Q: An arginine in a loop of the target, a VRR-NUC domain-containing protein, meets three side chains of the starting nanobody.
The target sequence is MTARALIREAKRERKGVPMNETAVHVAILEYLRHVLPDTHKVLHIPNAPRSAITGARLKRMGMMAGAPDLQIIRPAGRIAFIEVKAEGGRLSPEQKAFRDWCLSMGVPHCTARRIEDARDFLIDERFPTKEASL
The nanobody starts as QVQLQESGGGLVQAGGSLRLSCAASGRSIKDFDVGWYRQAPGKERELVATITVGGAIDYADSVRGRFTIARDNAKNTVYLQMNSLNPEDTAVYYCNALLRVLGTYDRSEYWGQGTQVTVSS

Predicted structure:
Amino acid sequence: MTARALIREAKRERKGVPMNETAVHVAILEYLRHVLPDTHKVLHIPNAPRSAITGARLKRMGMMAGAPDLQIIRPAGRIAFIEVKAEGGRLSPEQKAFRDWCLSMGVPHCTARRIEDARDFLIDERFPTKEASL
Amino acid sequence: QVQLQESGGGLVQAGGSLRLSCAASGRSIKDFDVGWYRQAPGKERELVATITVGGAIDYADSVRGRFTIARDNAKNTVYLQMNSLNPEDTAVYYCNALLRVLGTYDRSEYWGQGTQVTVSS
């Protein structure tokens, strides 16, 4: 399936049924996996514990409140982050703090509510994607 | 503020090589992230190689291992060495410079006029 087809499919789904955050996350991840060069890796950063007990344990192990959902590693040790939100979703104070720190340090960061947001981010940050970036 | 002039395009047989140059004038190219884009007839423009002000380099998968981007700030020029060319590399190649100066949000973008590369089988 091409990047354009993934975008068209996501648009059809949004018009029929609103996408929850997990659905947006999976759609964006599928898009990134199709368009990023082989020299790039996309990782999910687990940051949503299922219970207070699990959350406390993960925090001791280094889980950071406000960490973005997705991390992209690219050549020369560069890194970029994507925070995924459902339509209308807002950043938490911790997510805003993480974003602001990234931007102050020159680490690219985007908040994405749809595939198009991730696409525009890749264009702005000069990722050489496999599909033409519109 | 900056003008970009591409050169080095032309007709070449499959398996051949070309070197494209992007000469900048009006301002030093050192302040810019520079990318080479290409557009084949009926296709969308694609980024094939990029080099940042700090020297970080990316290539599209379709050209990695065959193309090499290089910056020469002393000559105010960015090069694209293209080896092992095949007919699918046929396109107009454009140089793009994106301003990256600390302490400013000026992200001015400049394009060259393009140079035609044609690879015959």
What holds them together?

A: That arginine, target Arg126, hydrogen-bonds to binder Tyr37, rests against Leu47 and pairs with Glu109. Binder Asp58 forms salt bridges with target Arg74 and Arg78. Numbering is sequential, without an antibody scheme. All structures and binding outcomes here are computed, not measured.

Q: Is D58E/Y59F/E109N predicted to bind more tightly or loosely than the start?

A: More tightly, so it becomes the parent sequence. In CDR2, Glu58 keeps both salt bridges and adds a hydrogen bond to target His40, plausibly through its longer reach. Phe59 remains peripheral, while Asn109 trades a salt bridge for a hydrogen bond. Binder Arg100 also gains a salt bridge to target Glu125. No replacement can be credited alone.

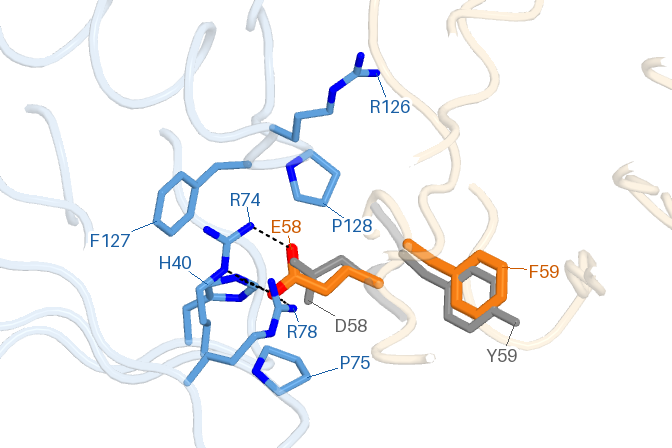
D58E/Y59F near target His40, Arg74 and Arg78, with old side chains gray, new ones orange and target residues blue. Only one of the repeated predictions is pictured each time, with dashes for its possible hydrogen bonds; the discussion ignores those that don't recur across predictions.

Q: Should G35Q/T104W/Y105D bind better or worse than the parent sequence?

A: Far worse in prediction, with no reliable pose. Binder Gly35 lies near target Arg126, and CDR3's Thr104 and Tyr105 near target Leu103. Added bulk or charge may fit poorly there.

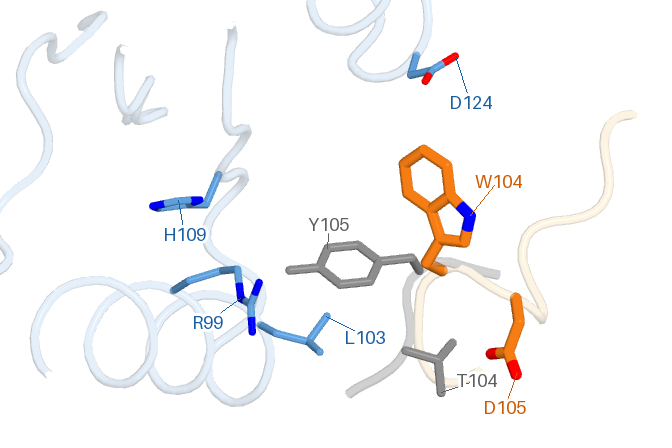
T104W/Y105D on the parent pose, near target Arg99 and Leu103.

Q: T52Q/T104I/Y105I is expected to bind about as well as the parent sequence: true or false?

A: False; predicted binding is much worse. Gln52 gains a hydrogen bond to target Arg78, but both isoleucines lose touch with target Leu103, and binder Tyr37 loses its bond to Arg126.

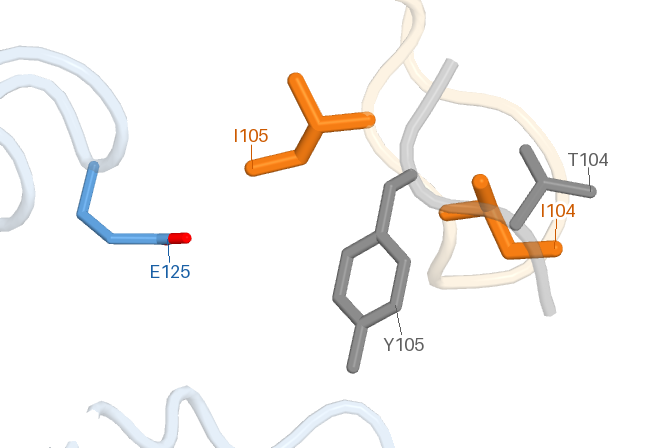
T104I/Y105I near target Glu125, with the old binder laid onto the new pose.

Q: Is T50N/L98T/L102H likely to harm binding?

A: Yes, severely, and the predicted placement is uncertain. Binder Thr50 borders target Arg126, Leu98 packs against it, and Leu102 skims the target helix around Met105. Swapping leucines for polar residues may sacrifice useful packing.

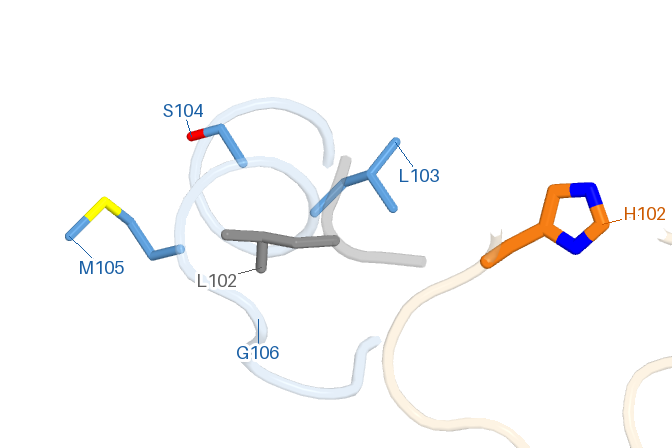
L102H on the parent pose, beside target Leu103 through Gly106.

Q: Is F59Y/Y105R likely to strengthen binding?

A: Yes, the prediction improves, making this the parent sequence. The restored Tyr59 grazes target Pro37 and Pro128, as phenylalanine does, and Arg105 touches target Leu103 less than tyrosine does. These contacts do not explain the gain.

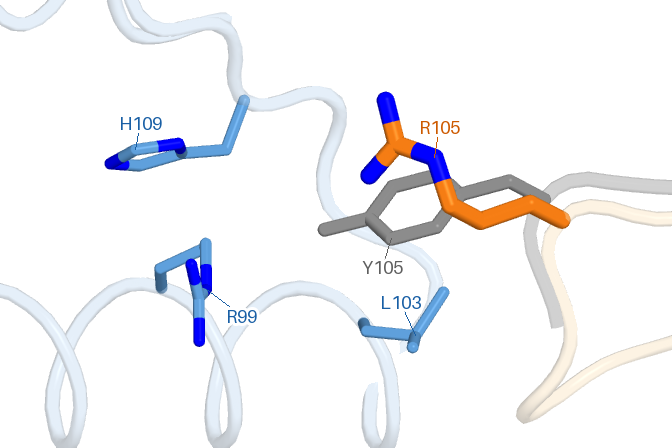
Y105R near target Arg99, Leu103 and His109.

Q: Is T52E/R100K/R105Y a tighter or looser binder in the model?

A: Much looser, without a dependable pose. Glu52 gives no evident benefit from nearby target Arg78, and position 105 reverts to tyrosine. Lysine keeps the charge at 100 but may not reproduce arginine's pairing with target Glu125.

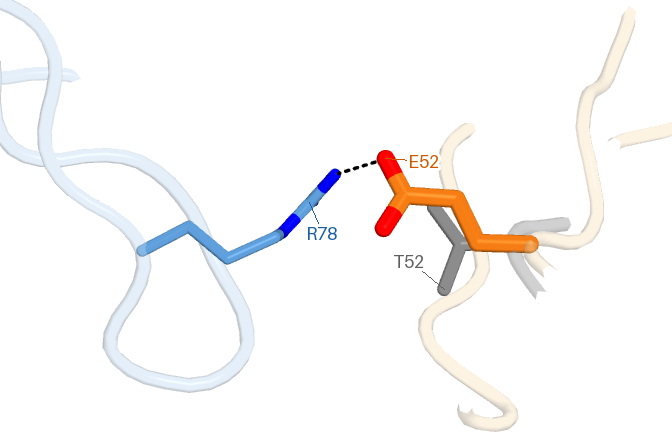
T52E beside target Arg78.

Q: Would T52D/N96D/R107W be predicted to bind better or worse?

A: Far worse. Asp52 gains a salt bridge to target Arg78, and Asp96 turns a hydrogen bond with Arg126 into another. However, tryptophan loses Arg107's salt bridge to target Glu125 and hydrogen bond to the Asp124 backbone, and the binder shifts. Those losses may outweigh the new pairs.

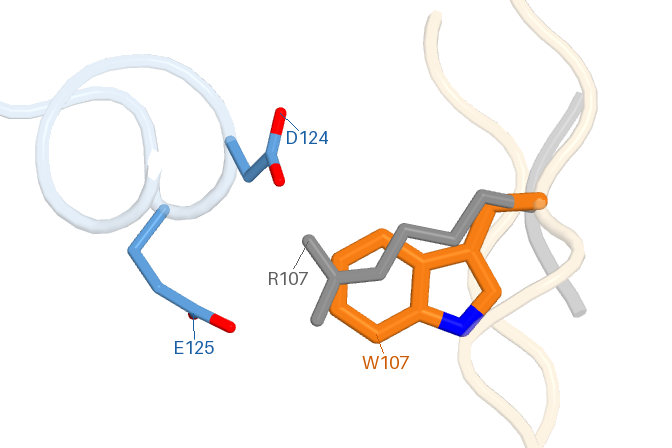
R107W beside target Asp124 and Glu125.

Q: G35D/L102I/N109E matches the parent sequence in predicted binding: true or false?

A: False; it is expected to bind far worse. Asp35 and Glu109 both pair with target Arg126, while Ile102 only brushes target Met105, where leucine packs. Binder Glu44 also loses a hydrogen bond to target Ser133. Perhaps two added acids crowd the arginine.

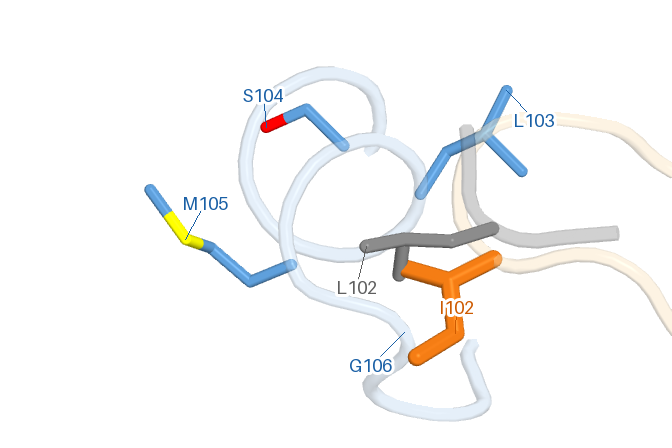
L102I beside target Leu103 through Gly106.

Q: Is D33E/Y59R/L98D expected to be harmful?

A: Yes, greatly, and no convincing complex emerges. Binder Asp33 and Tyr59 make only glancing contacts. Leu98 packs against target Arg126, which suggests a need for nonpolar surface that aspartate cannot supply.

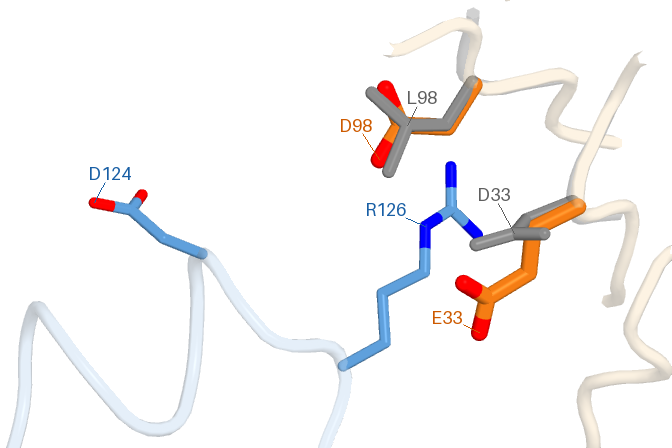
D33E/L98D on the parent pose, near target Asp124 and Arg126.

Q: Should L98E/T104M strengthen binding?

A: No, it probably weakens it greatly, leaving the pose unresolved. Again an acid replaces the leucine against target Arg126, though methionine near target Leu103 could also be responsible.

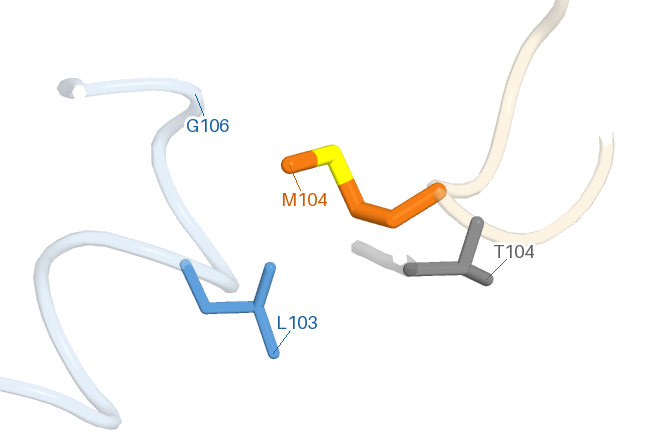
T104M on the parent pose, near target Leu103 and Gly106.

Q: Is G35D/A56L/L98T predicted to be tighter or looser?

A: Far looser, with no trustworthy placement. Two replacements alter the surroundings of target Arg126. The third enlarges binder Ala56, which already sits against target Arg78 and may have little spare room.

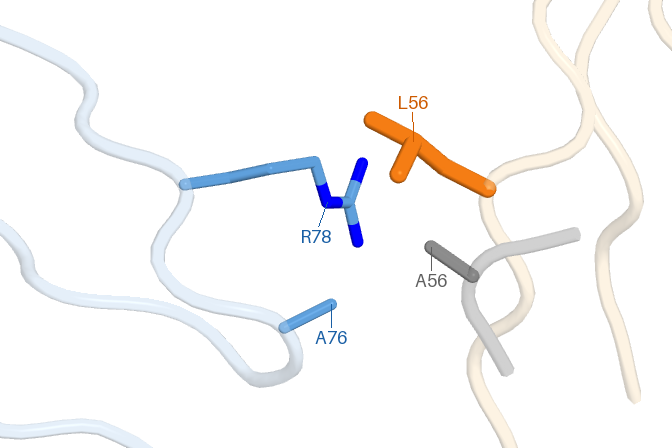
A56L near target Ala76 and Arg78.

Q: Does the model have V34L/R107T binding better or worse?

A: Much worse. Neither new residue holds a steady target contact. Binder Val34 only grazes target Arg126, so losing Arg107's bonds to target Asp124 and Glu125 seems the likelier cause.

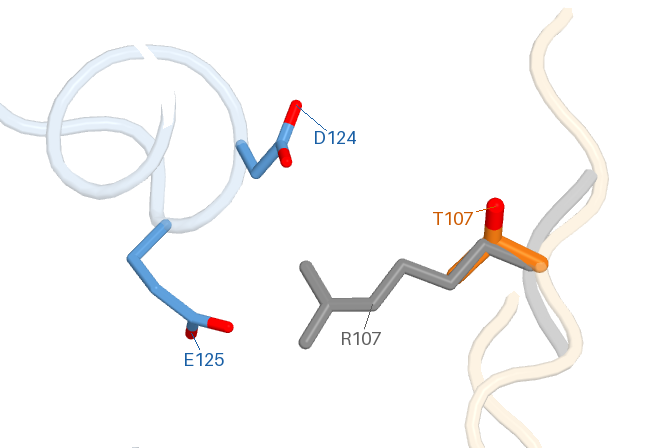
R107T beside target Asp124 and Glu125.

Q: R100L/R105P/R107N leaves predicted binding about equal: true or false?

A: False; it is computed to be far worse, with no settled pose. Both binder arginines that pair with target Glu125 are gone, and proline may also distort CDR3.

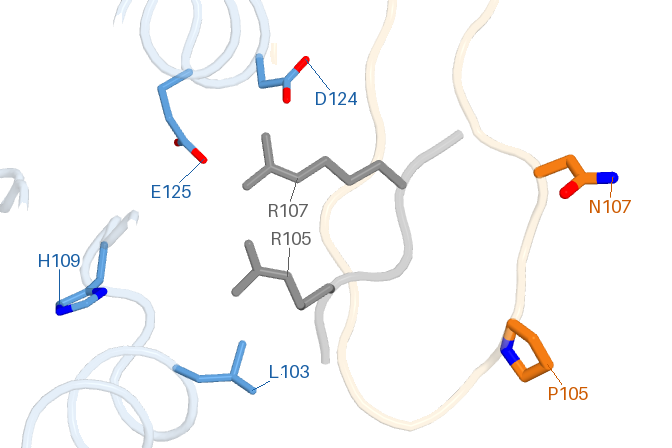
R105P/R107N on the parent pose, near target Leu103, Asp124 and Glu125.

Q: Is Y59H/L98T/R105N likely to be harmful?

A: Yes, predicted binding falls sharply and the pose is uncertain. Binder Tyr59 and Arg105 touch the target only lightly, so suspicion again falls on replacing Leu98 against target Arg126.

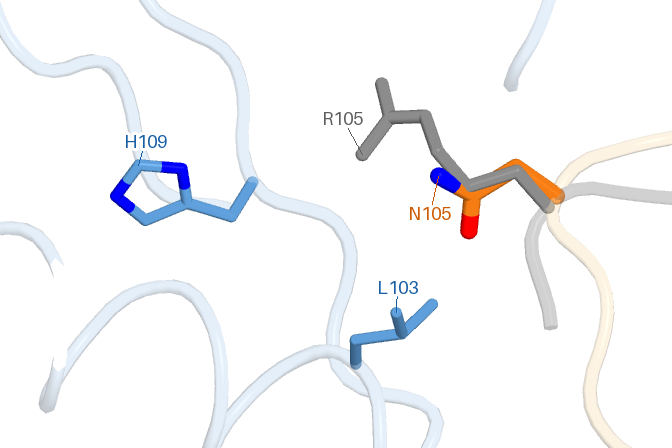
R105N on the parent pose, near target Leu103 and His109.

Q: Is V101R/L102I/N109D likely to strengthen binding?

A: Yes, it is predicted to, and becomes the parent sequence. Asp109 forms a salt bridge with target Arg126, which asparagine only skims, although binder Asn96 loses its hydrogen bond there. Ile102 now packs against both target Met105 and Gly106, so its earlier light contact seems to depend on context. Arg101, like valine, has no steady contact. The individual contributions remain unresolved.

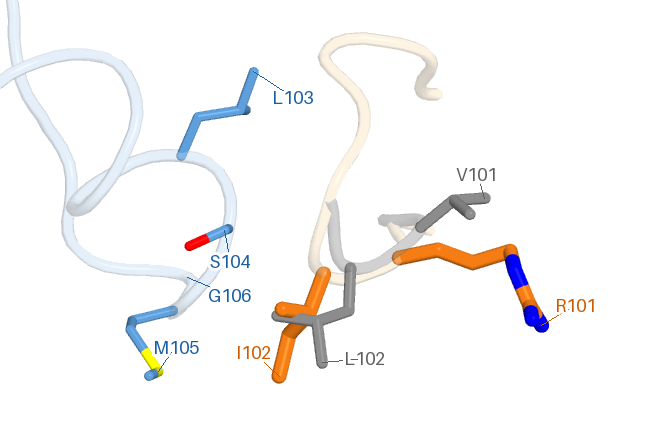
V101R/L102I near target Leu103 through Gly106.

Q: Is N96Q/L98E/R100S expected to be tighter or looser?

A: Much looser, lacking a credible pose. It alters binder positions 96 and 98 beside target Arg126, and serine cannot replace Arg100's salt bridge to target Glu125.

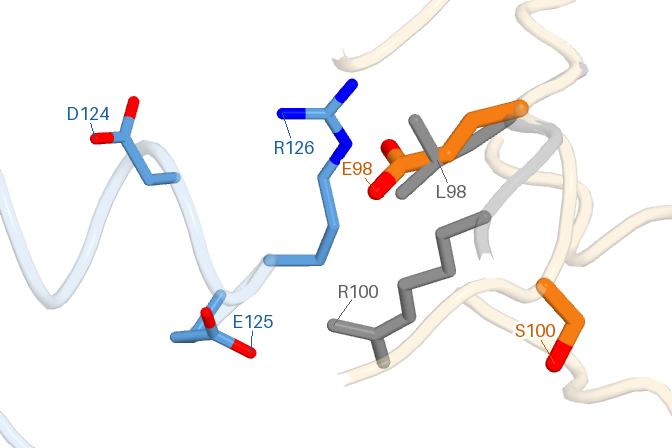
L98E/R100S on the parent pose, near target Asp124, Glu125 and Arg126.

Q: Should L98F/G103D/R107Y bind better or worse?

A: Far worse, by prediction. Phe98 preserves packing against target Arg126, but Tyr107 loses the bonds to target Asp124 and Glu125. Asp103 loses glycine's backbone hydrogen bond to target Leu103, and binder Ile102 leaves the helix. The loop may need glycine's flexibility.

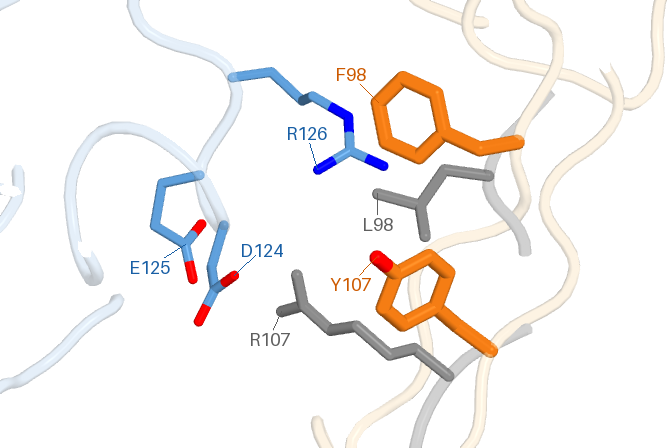
L98F/R107Y near target Asp124, Glu125 and Arg126.

Q: E58S/G103K and the parent sequence are predicted to bind about equally: true or false?

A: False; the variant is modelled as far worse, with no reliable pose. Serine lacks Glu58's charge and reach toward target His40, Arg74 and Arg78, while lysine replaces the glycine bonded to target Leu103.

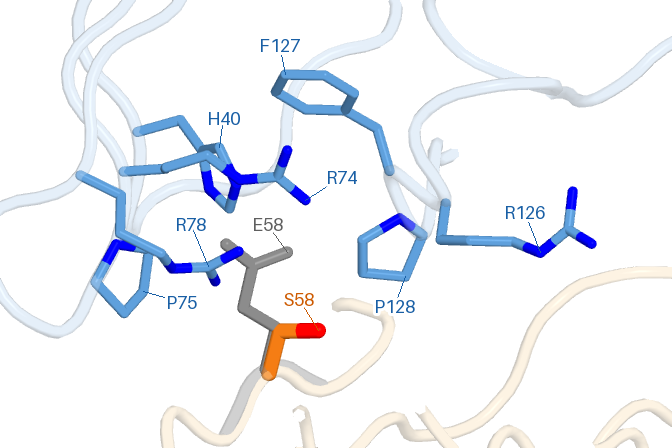
E58S on the parent pose, near target His40, Arg74 and Arg78.

Q: Which design comes out best?

A: The one carrying D58E/V101R/L102I/Y105R/E109D relative to the start. Its modelled interface is confident, and it is predicted to bind far better.
Its sequence is QVQLQESGGGLVQAGGSLRLSCAASGRSIKDFDVGWYRQAPGKERELVATITVGGAIEYADSVRGRFTIARDNAKNTVYLQMNSLNPEDTAVYYCNALLRRIGTRDRSDYWGQGTQVTVSS

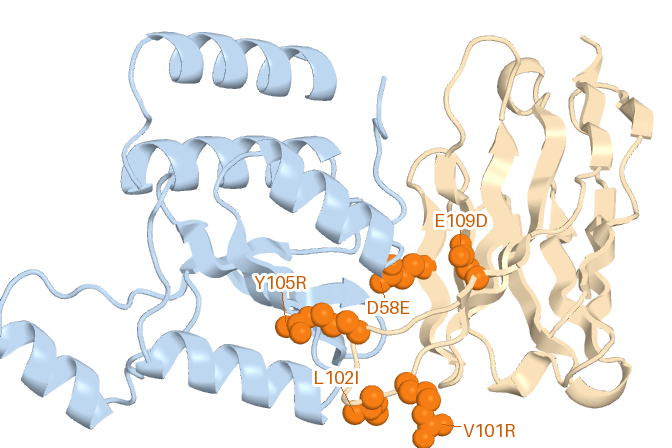
The final complex, with the target pale blue, the binder pale orange and changed side chains as orange spheres.

Q: What does this target want from a binder?

A: The predictions favor a mixed setting for target Arg126: a hydrogen bond from Tyr37, nonpolar packing from Leu47 and Leu98, and a salt bridge from Asp109. They favor glutamate at binder position 58 for target His40, Arg74 and Arg78, and arginines at 100 and 107 for target Glu125. Against the target helix, they favor an aliphatic residue at 102 followed by glycine. Framework Asp61 and Arg64, never varied, pair with target Lys130 and Asp38.

The predictions argue against polar residues at binder position 98, losing either arginine facing Glu125, and replacing Gly35, Thr52 or Gly103, even where a new bond forms. Because replacements always come in groups, each preference is an inference.